The starting design is a 76-residue minibinder with three helices, modelled against a general stress protein from Eubacteriales that contains an FMN-binding split barrel domain. The target sequence may cover just one domain of that protein.

Target: MTKDEIMNLVNRSLFATIGYTDERGRQNVRRVFCVWHKGLGRHLISTNTSSAHVQSLLKNGNACLYFSDDATFEGLCLFGNAVIHFEREYKELLWNEGDEKYYPKGVEDEDYCILEFIADSGRFYRYDGKGDLTASEIAASDAGREFENGYSAFNARVRNYS

Starting design: MERITAIEFVLRRAEESEREAGDDPRLVITPFEVTAILFLMEQRGVDVEELQEEEEAEAAFEQLAPIVKAGHPAAD

The two are predicted to dock like this:
């Protein structure tokens, strides 16, 4: 996969899988939704403070973030660390209209938090090859970018329909 | 017999879910979930702006809406 193909996989993914270590030392995975990214190095995920993965990551931030596409046989694992944010500016960034149905206190709801995954290396594969991403390659992918995903552009199309 | 776009179908179902959900947020299709369902439809080759038979829009919706609901943060 080229760098552009890797970025395309990340940008078109509505879901990713986060890997984390629980307090018993076991590796766990779960699906996460609507990943915003700045290049390959930083990823933002809205999630619940009370969830098992957040409670585990508050104690051990070591994590991986996995993207895949079954139709193209593409896979990308990013390795790094997760930081849990409770700051309003992070929470406002990912807040969606209608989320108050899940978070009655609004954007300040304590059960609403932002998981930031910070990648320091990666591994990719596809039918035609596999390879590694170095810290330098990941850092270069972030330069001059803002947080984005394909969902944001599509949301504008839907909101402007009619 | 009128045809419908996927966008129109999913928006209608979201409005219906608001009226029918009561206090159960799992029954509500939020604006975020509307867009997510339509995003998955397009990735599966549906042109969400093209008129189609309502039965086809419903079949796609029934397949994809549970996937989006299961992935929602509140699904924990």
């Amino acid at each position: 996969m080229t760098k552009d193909e890797i970025m395309n996989l990340v940008n078109r993914s509505l879901f990713a899988t986060i890997g984390y270590t629980d307090e018993r030392g076991r590796q766990n995975v779960r699906r996460v939704f609507c990943v915003w990214h700045k290049g390959l190095g930083r990823h933002l995920i809205s999630t619940n403070t009370s969830s098992a993965h957040v409670q585990s990551l508050l104690k051990n931030g070591n994590a991986c973030l996995y993207f895949s596409d079954d139709a193209t046989f593409e896979g990308l694992c990013l390795f790094g660390n997760a930081v849990i944010h409770f700051e309003r500016e992070y929470k406002e960034l990912l807040w969606n209209e209608g989320d108050e149905k899940y978070y009655p206190k609004g954007v300040e709801d304590e059960d609403y938090c932002i998981l930031e995954f910070i990648a320091d290396s990666g591994r990719f594969y596809r039918y035609d090859g596999k390879g590694d991403l170095t810290a330098s390659e990941i850092a270069a992918s972030d330069a001059g970018r803002e947080f984005e995903n394909g969902y944001s552009a599509f949301n504008a199309r839907v909101r402007n329909y009619s | 017999m009128e045809r419908i776009t996927a966008i129109e179908f999913v928006l209608r179902r979201a409005e219906e879910s608001e009226r029918e959900a009561g206090d159960d947020p799992r029954l509500v299709i939020t604006p975020f979930e509307v867009t997510a369902i339509l995003f998955l439809m397009e990735q599966r080759g549906v042109d969400v702006e093209e008129l189609q038979e309502e039965e086809e829009a419903e079949a796609a919706f029934e397949q994809l809406a549970p996937i989006v609901k299961a992935g929602h943060p509140a699904a924990d």

The binder's second helix lies across the target, with binder F32, T35, L38 and F39 meeting a largely nonpolar surface that includes target L14, F33, Y151 and F154. The beginning of the first helix rests against target Y161, while the third helix and the tail reach target F15, R30 and Y102. Nothing here has been measured at the bench: the structures and all effects on binding are a model's predictions. Each mutant is made from the best design so far, called the template, and takes its place only by ranking better.

What happens with L to K at position 11, in the binder's first helix?

Predicted binding is essentially unchanged, and the template stays. The leucine has no steady contact with the target, whereas the lysine lies against target V158 and hydrogen-bonds to its backbone. A new contact from a long, flexible side chain may gain only about as much as it costs to hold that chain still.

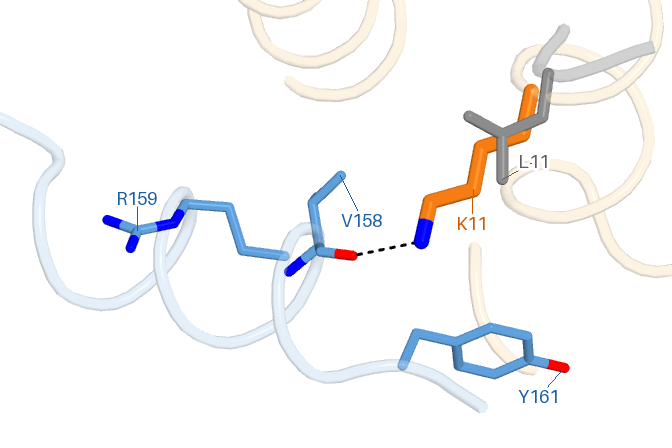
L to K at position 11, with the old side chain in gray, the new one in orange, and target V158, R159 and Y161 in blue. Each close-up shows one of several predicted models, with close polar atoms joined by dashes; the text goes by what most predictions agree on, which may be fewer bonds.

How does the design respond to P to D at position 25 together with F to L at position 32?

It ranks about the same, so neither replacement is kept. The loop proline rests on target K101 and Y102, while the aspartate only grazes K101. In the second helix, leucine retains the phenylalanine's contact with target F33 and N96 but loses C34 and Y151. Binder V68 and P73 now meet target F33, which may offset those losses.

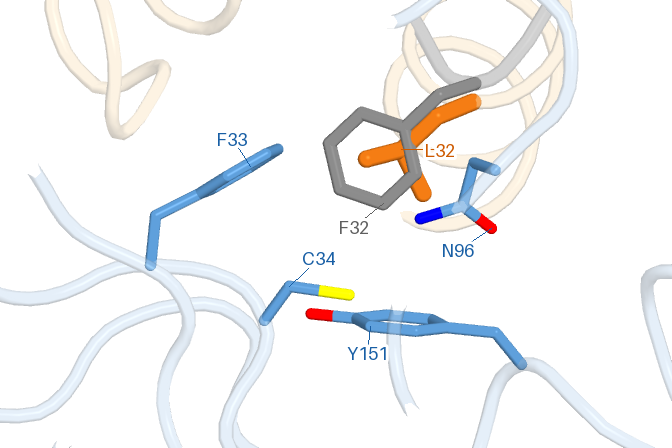
F to L at position 32, beside target F33, C34, N96 and Y151.

What comes of F to E at position 39 with E to F at position 42, both in the second helix?

This mutant ranks far worse, and the model cannot place it reliably on the target. In the template, binder F39 sits among target R12, L14, G150 and F154, and binder E42 forms a salt bridge with target R157. The swap plausibly puts a charge into a greasy site while removing one from beside its partner, though the two effects cannot be separated.

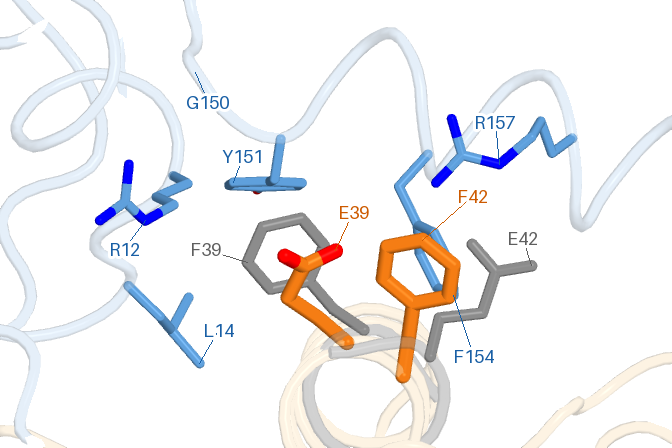
F to E at position 39 and E to F at position 42, with target R12, L14, F154 and R157.

Does V to A at position 28, in the loop before the second helix, make a difference?

The ranking stays about level, and the template keeps its valine. Either side chain touches target K101, suggesting that the extra bulk of valine adds little. Elsewhere, binder R26 gains contact with target Y102 as binder E49 loses contact with target Y161.

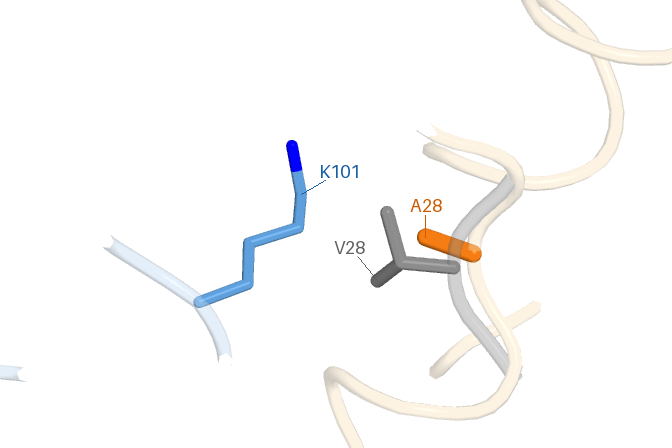
V to A at position 28, next to target K101.

What about F to Y at position 39 combined with G to A at position 71?

Predicted binding is improved, and this mutant becomes the template. Tyrosine keeps an aromatic ring against target R12 and F154 and adds a hydrogen bond to the backbone of R12. In the third helix, the glycine only brushes the target, but alanine settles against target F15 and F33 and makes a backbone hydrogen bond to target R30. Binder V68 also comes to touch target F33. Either the added hydroxyl or the added methyl could account for the gain, or both could contribute.

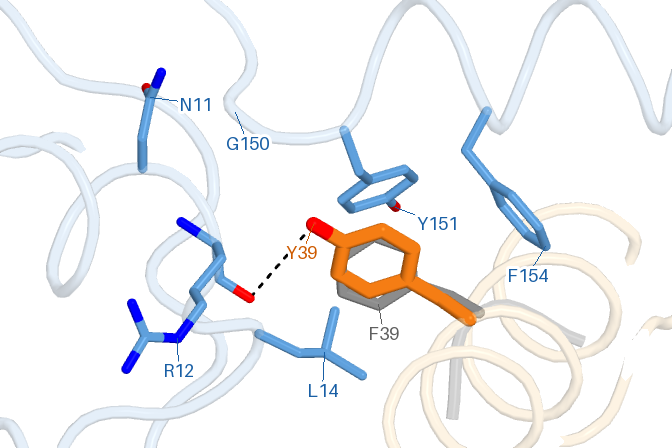
F to Y at position 39, among target R12, L14, Y151 and F154.

How do Q to R at position 43 and P to V at position 73 fare?

Together they rank worse and are dropped. The glutamine, in the second helix, hydrogen-bonds to the backbone of target R12, whereas arginine brings a positive charge close to that positive residue. In the tail, the proline lies against target T47 and N48, and valine touches target Y102 instead. Charge repulsion and the altered seating of the tail are both plausible causes.

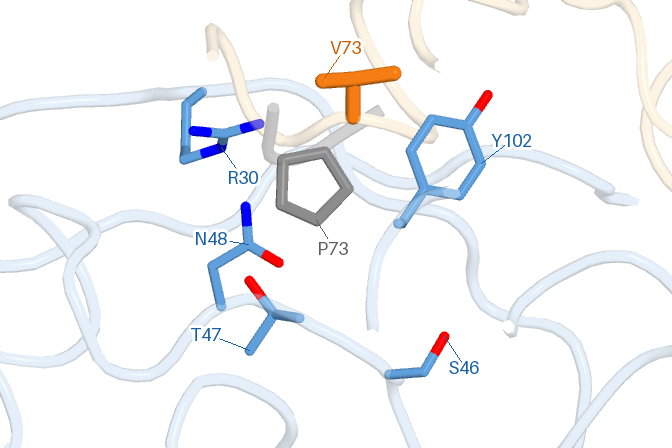
P to V at position 73, with target R30, T47, N48 and Y102.

What is the effect of T to G at position 35 with Y to F at position 39?

Predicted binding is reduced, so the template stands. The threonine, in the second helix, contacts target F154 and hydrogen-bonds to target N155, while glycine scarcely reaches either and generally makes a helix less stable. Phenylalanine still meets target Y151 and F154 but has no hydroxyl for the backbone of target R12. Each replacement removes a polar anchor, and either loss may matter.

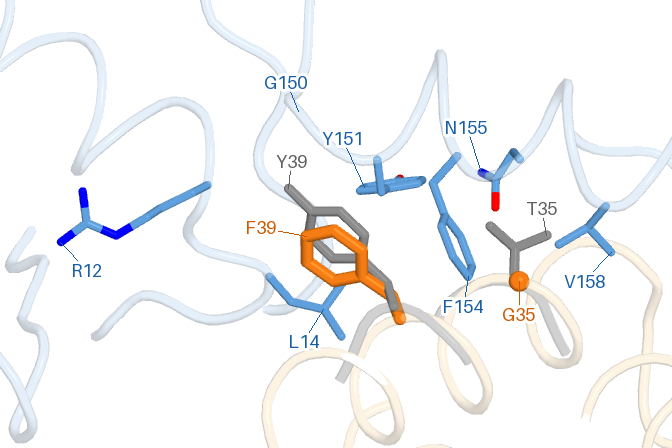
T to G at position 35 and Y to F at position 39, near target R12, Y151, F154 and N155.

Where does A to V at position 71 leave the design?

It ranks worse, and alanine stays. Valine still touches target F15 and F33, but the backbone hydrogen bond to target R30 disappears. The second helix is affected too, as binder Y39 loses target Y151 and binder L40 loses target L14. The likely reading is that a larger, branched side chain fits poorly where the third helix comes so close to the target.

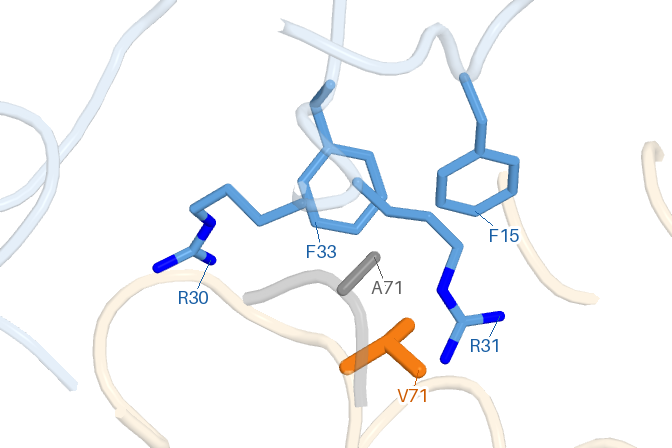
A to V at position 71, facing target F15, R30, R31 and F33.

What follows from T to Y at position 35 and V to W at position 68?

The mutant ranks far worse, with no trustworthy bound arrangement to inspect. In the template, the threonine fits against target F154 and N155, and the valine, in the third helix, against target F33. Both compact side chains already reach the target, so large rings may simply lack room at one or both sites.

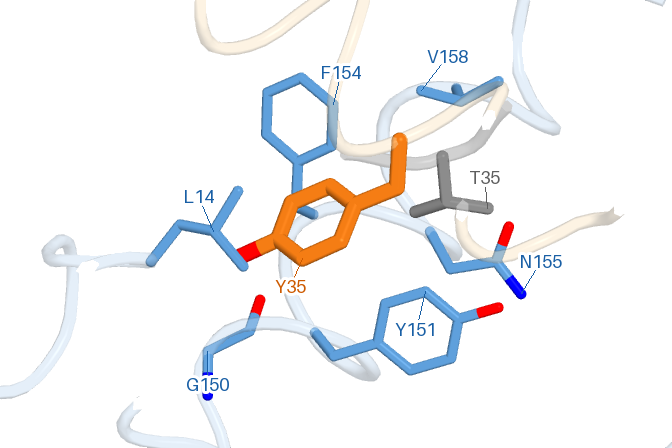
T to Y at position 35, with target Y151, F154, N155 and V158.

How does F to I at position 32, paired with D to S at position 76, compare with the template?

The pair ranks worse. Isoleucine keeps contact with target N96 and Y151 but loses target F33. At the binder's last residue, a salt bridge to target R30 gives way to a hydrogen bond from an uncharged serine. Since leucine at position 32 is tolerated in an earlier mutant, a missing ring is not a sufficient explanation; the shape of isoleucine or the lost charge may be responsible.

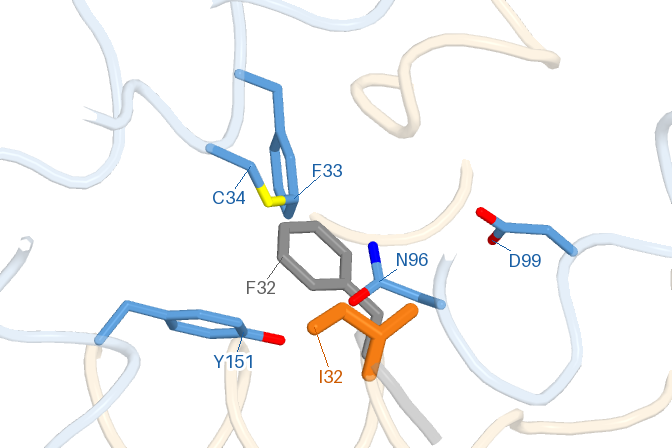
F to I at position 32, beside target F33, C34, N96 and Y151.

And T to S at position 35 with Y to F at position 39?

Predicted binding is greatly reduced. Serine preserves the hydrogen bond to target N155 but, lacking threonine's methyl, loses target F154. Phenylalanine stays well surrounded yet gives up the bond to the backbone of target R12. The contacts do not explain why this mutant falls further than the one with glycine at position 35.

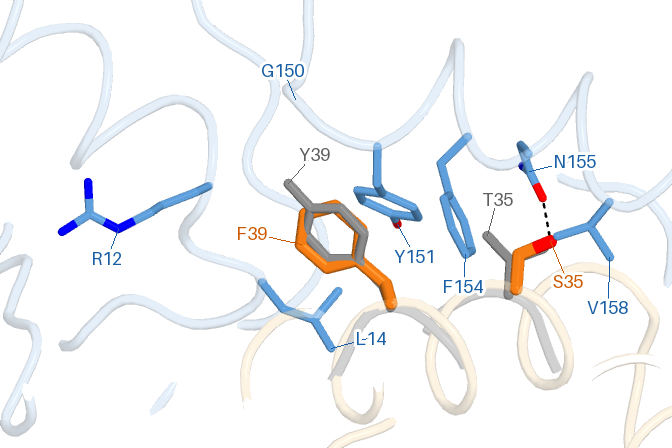
T to S at position 35 and Y to F at position 39, with target R12, L14, F154 and N155.

What does E to I at position 8, in the first helix, do?

This mutant ranks better and is the new template. The glutamate both touches target Y161 and hydrogen-bonds to it, and isoleucine keeps only the nonpolar contact. Further off, binder F32 gains contact with target V35 and a backbone hydrogen bond to target Y151. The replacement is made alone, so the gain belongs to it, perhaps because the ring of target Y161 is better served by a hydrophobic neighbour than by a charged one.

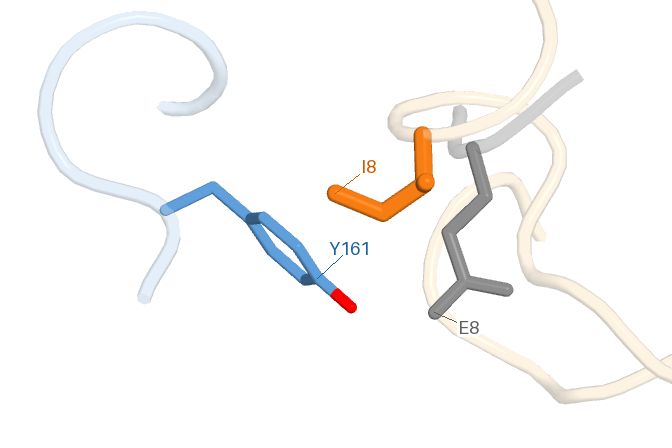
E to I at position 8, against target Y161.

What results from S to T at position 17 alongside V to A at position 28?

Predicted binding is improved, and both replacements pass into the template. Position 17, in the first helix, makes no lasting contact with the target as either serine or threonine. At position 28, the valine by now only skims target K101 and Y102, whereas alanine rests against K101. That closer fit might help, but the same alanine makes no clear difference in the starting design, so the contacts leave the source of the gain uncertain.

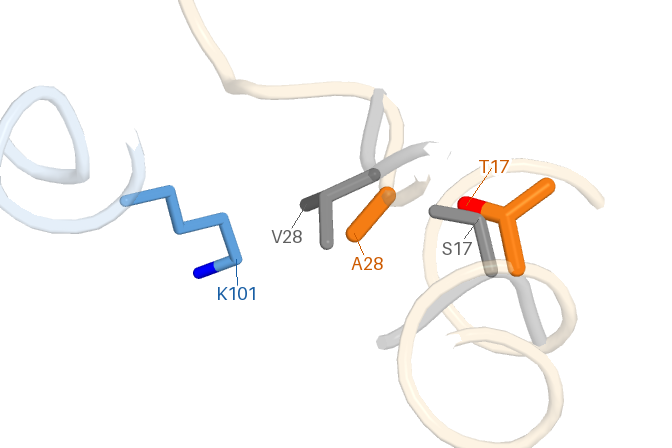
S to T at position 17 and V to A at position 28, with target K101.

How does Y to F at position 39 turn out in the company of K to R at position 69?

It ranks far worse, and the template is retained. Phenylalanine again forfeits the hydrogen bond to the backbone of target R12. In the third helix, the lysine hydrogen-bonds to target Y102, while arginine loses that bond and sits near the like charge of target K101. Every mutant that reverses the tyrosine ranks lower, which suggests that its hydroxyl matters, although each also carries another replacement.

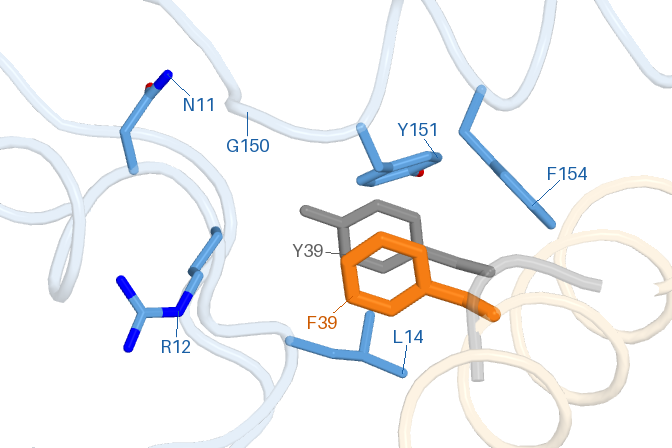
Y to F at position 39, among target R12, L14, G150, Y151 and F154.

What happens when L to R at position 38 joins P to S at position 73?

Predicted binding is sharply reduced, and the model finds no dependable way to seat the mutant. The template's leucine, in the second helix, covers target F154 and V158, a nonpolar patch that probably suits a charged arginine poorly. Its proline meets target T47 and N48, and serine may leave the tail too flexible to stay there. Neither replacement is kept.

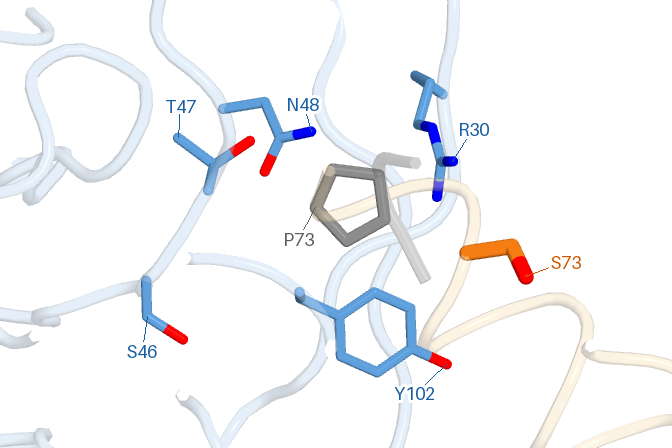
P to S at position 73, laid onto the template's pose, near target R30, T47, N48 and Y102.

What of A to L at position 36 together with A to S at position 71?

This mutant ranks far worse. At position 36, in the second helix, the alanine makes only glancing contact, and leucine reaches target F33, C34 and Y151; binder F32, however, loses target F33. At position 71, serine stays beside target F15 and F33 but loses target R31 and the backbone hydrogen bond to target R30. Leucine may crowd its neighbour, and a hydroxyl may be unwelcome between aromatic rings.

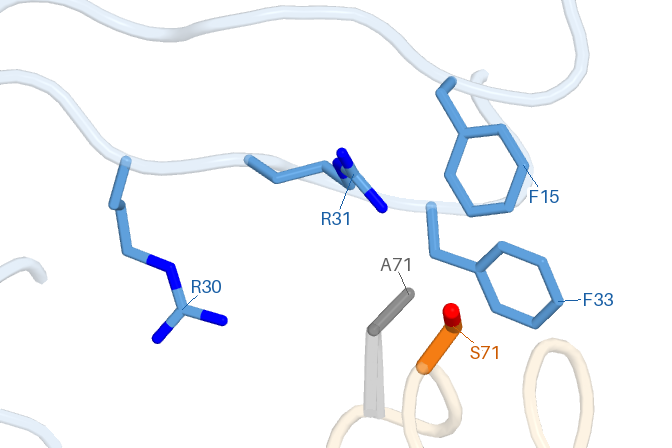
A to S at position 71, facing target F15, R30, R31 and F33.

How do E to Q at position 49 and A to V at position 71 affect the design?

Predicted binding is much reduced, and neither is carried forward. Glutamine, in the loop after the second helix, still touches target Y161 but cannot make the glutamate's salt bridge with target R157. Valine this time keeps the backbone hydrogen bond to target R30 and even adds contact with target V32. Because it also ranks worse on its own, its bulk may be a burden here, possibly compounded by the lost salt bridge.

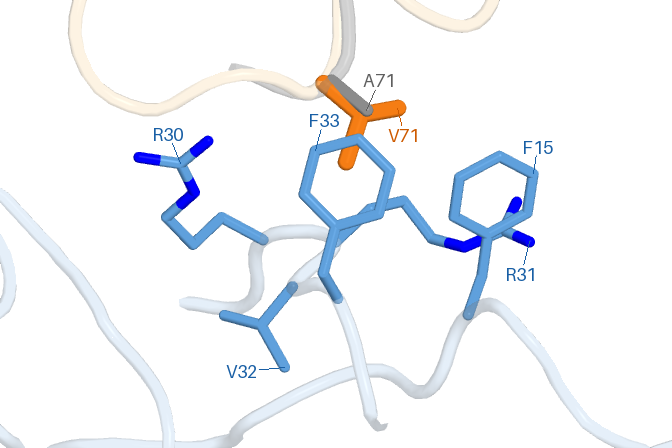
A to V at position 71, with target F15, R30, R31, V32 and F33.

The best design overall ranks far better than the start and has a confidently predicted interface. It carries E to I at position 8, S to T at position 17, V to A at position 28, F to Y at position 39 and G to A at position 71.

Final design: MERITAIIFVLRRAEETEREAGDDPRLAITPFEVTAILYLMEQRGVDVEELQEEEEAEAAFEQLAPIVKAAHPAAD

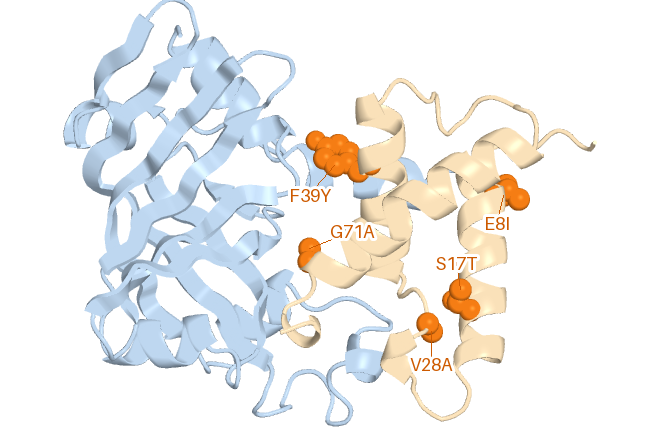
The whole final complex, with the target in pale blue, the binder in pale orange and the side chains that differ from the start as orange spheres.

For this target, the predictions favor a helix laid across target L14, Y151 and F154, with nonpolar contacts secured by hydrogen bonds. On the binder, that means tyrosine at position 39 to reach the backbone of target R12, threonine at 35 for target F154 and N155, and hydrophobic side chains at 32 and 38. Alanine is the favored fit at position 71, against target F15 and F33, and isoleucine is preferred to glutamate at position 8, beside target Y161. Around this core, the best design keeps acidic residues at 42 and 49 for target R157 and at 76 for target R30, lysine at 69 for target Y102, and proline at 73.

The predictions disfavor valine at position 71. With less certainty, because the replacements come in pairs, they also argue against charge at 38 or 39, extra bulk at 35, 36 or 68, a smaller residue at 35, serine at 71, and arginine close to target R12 or K101.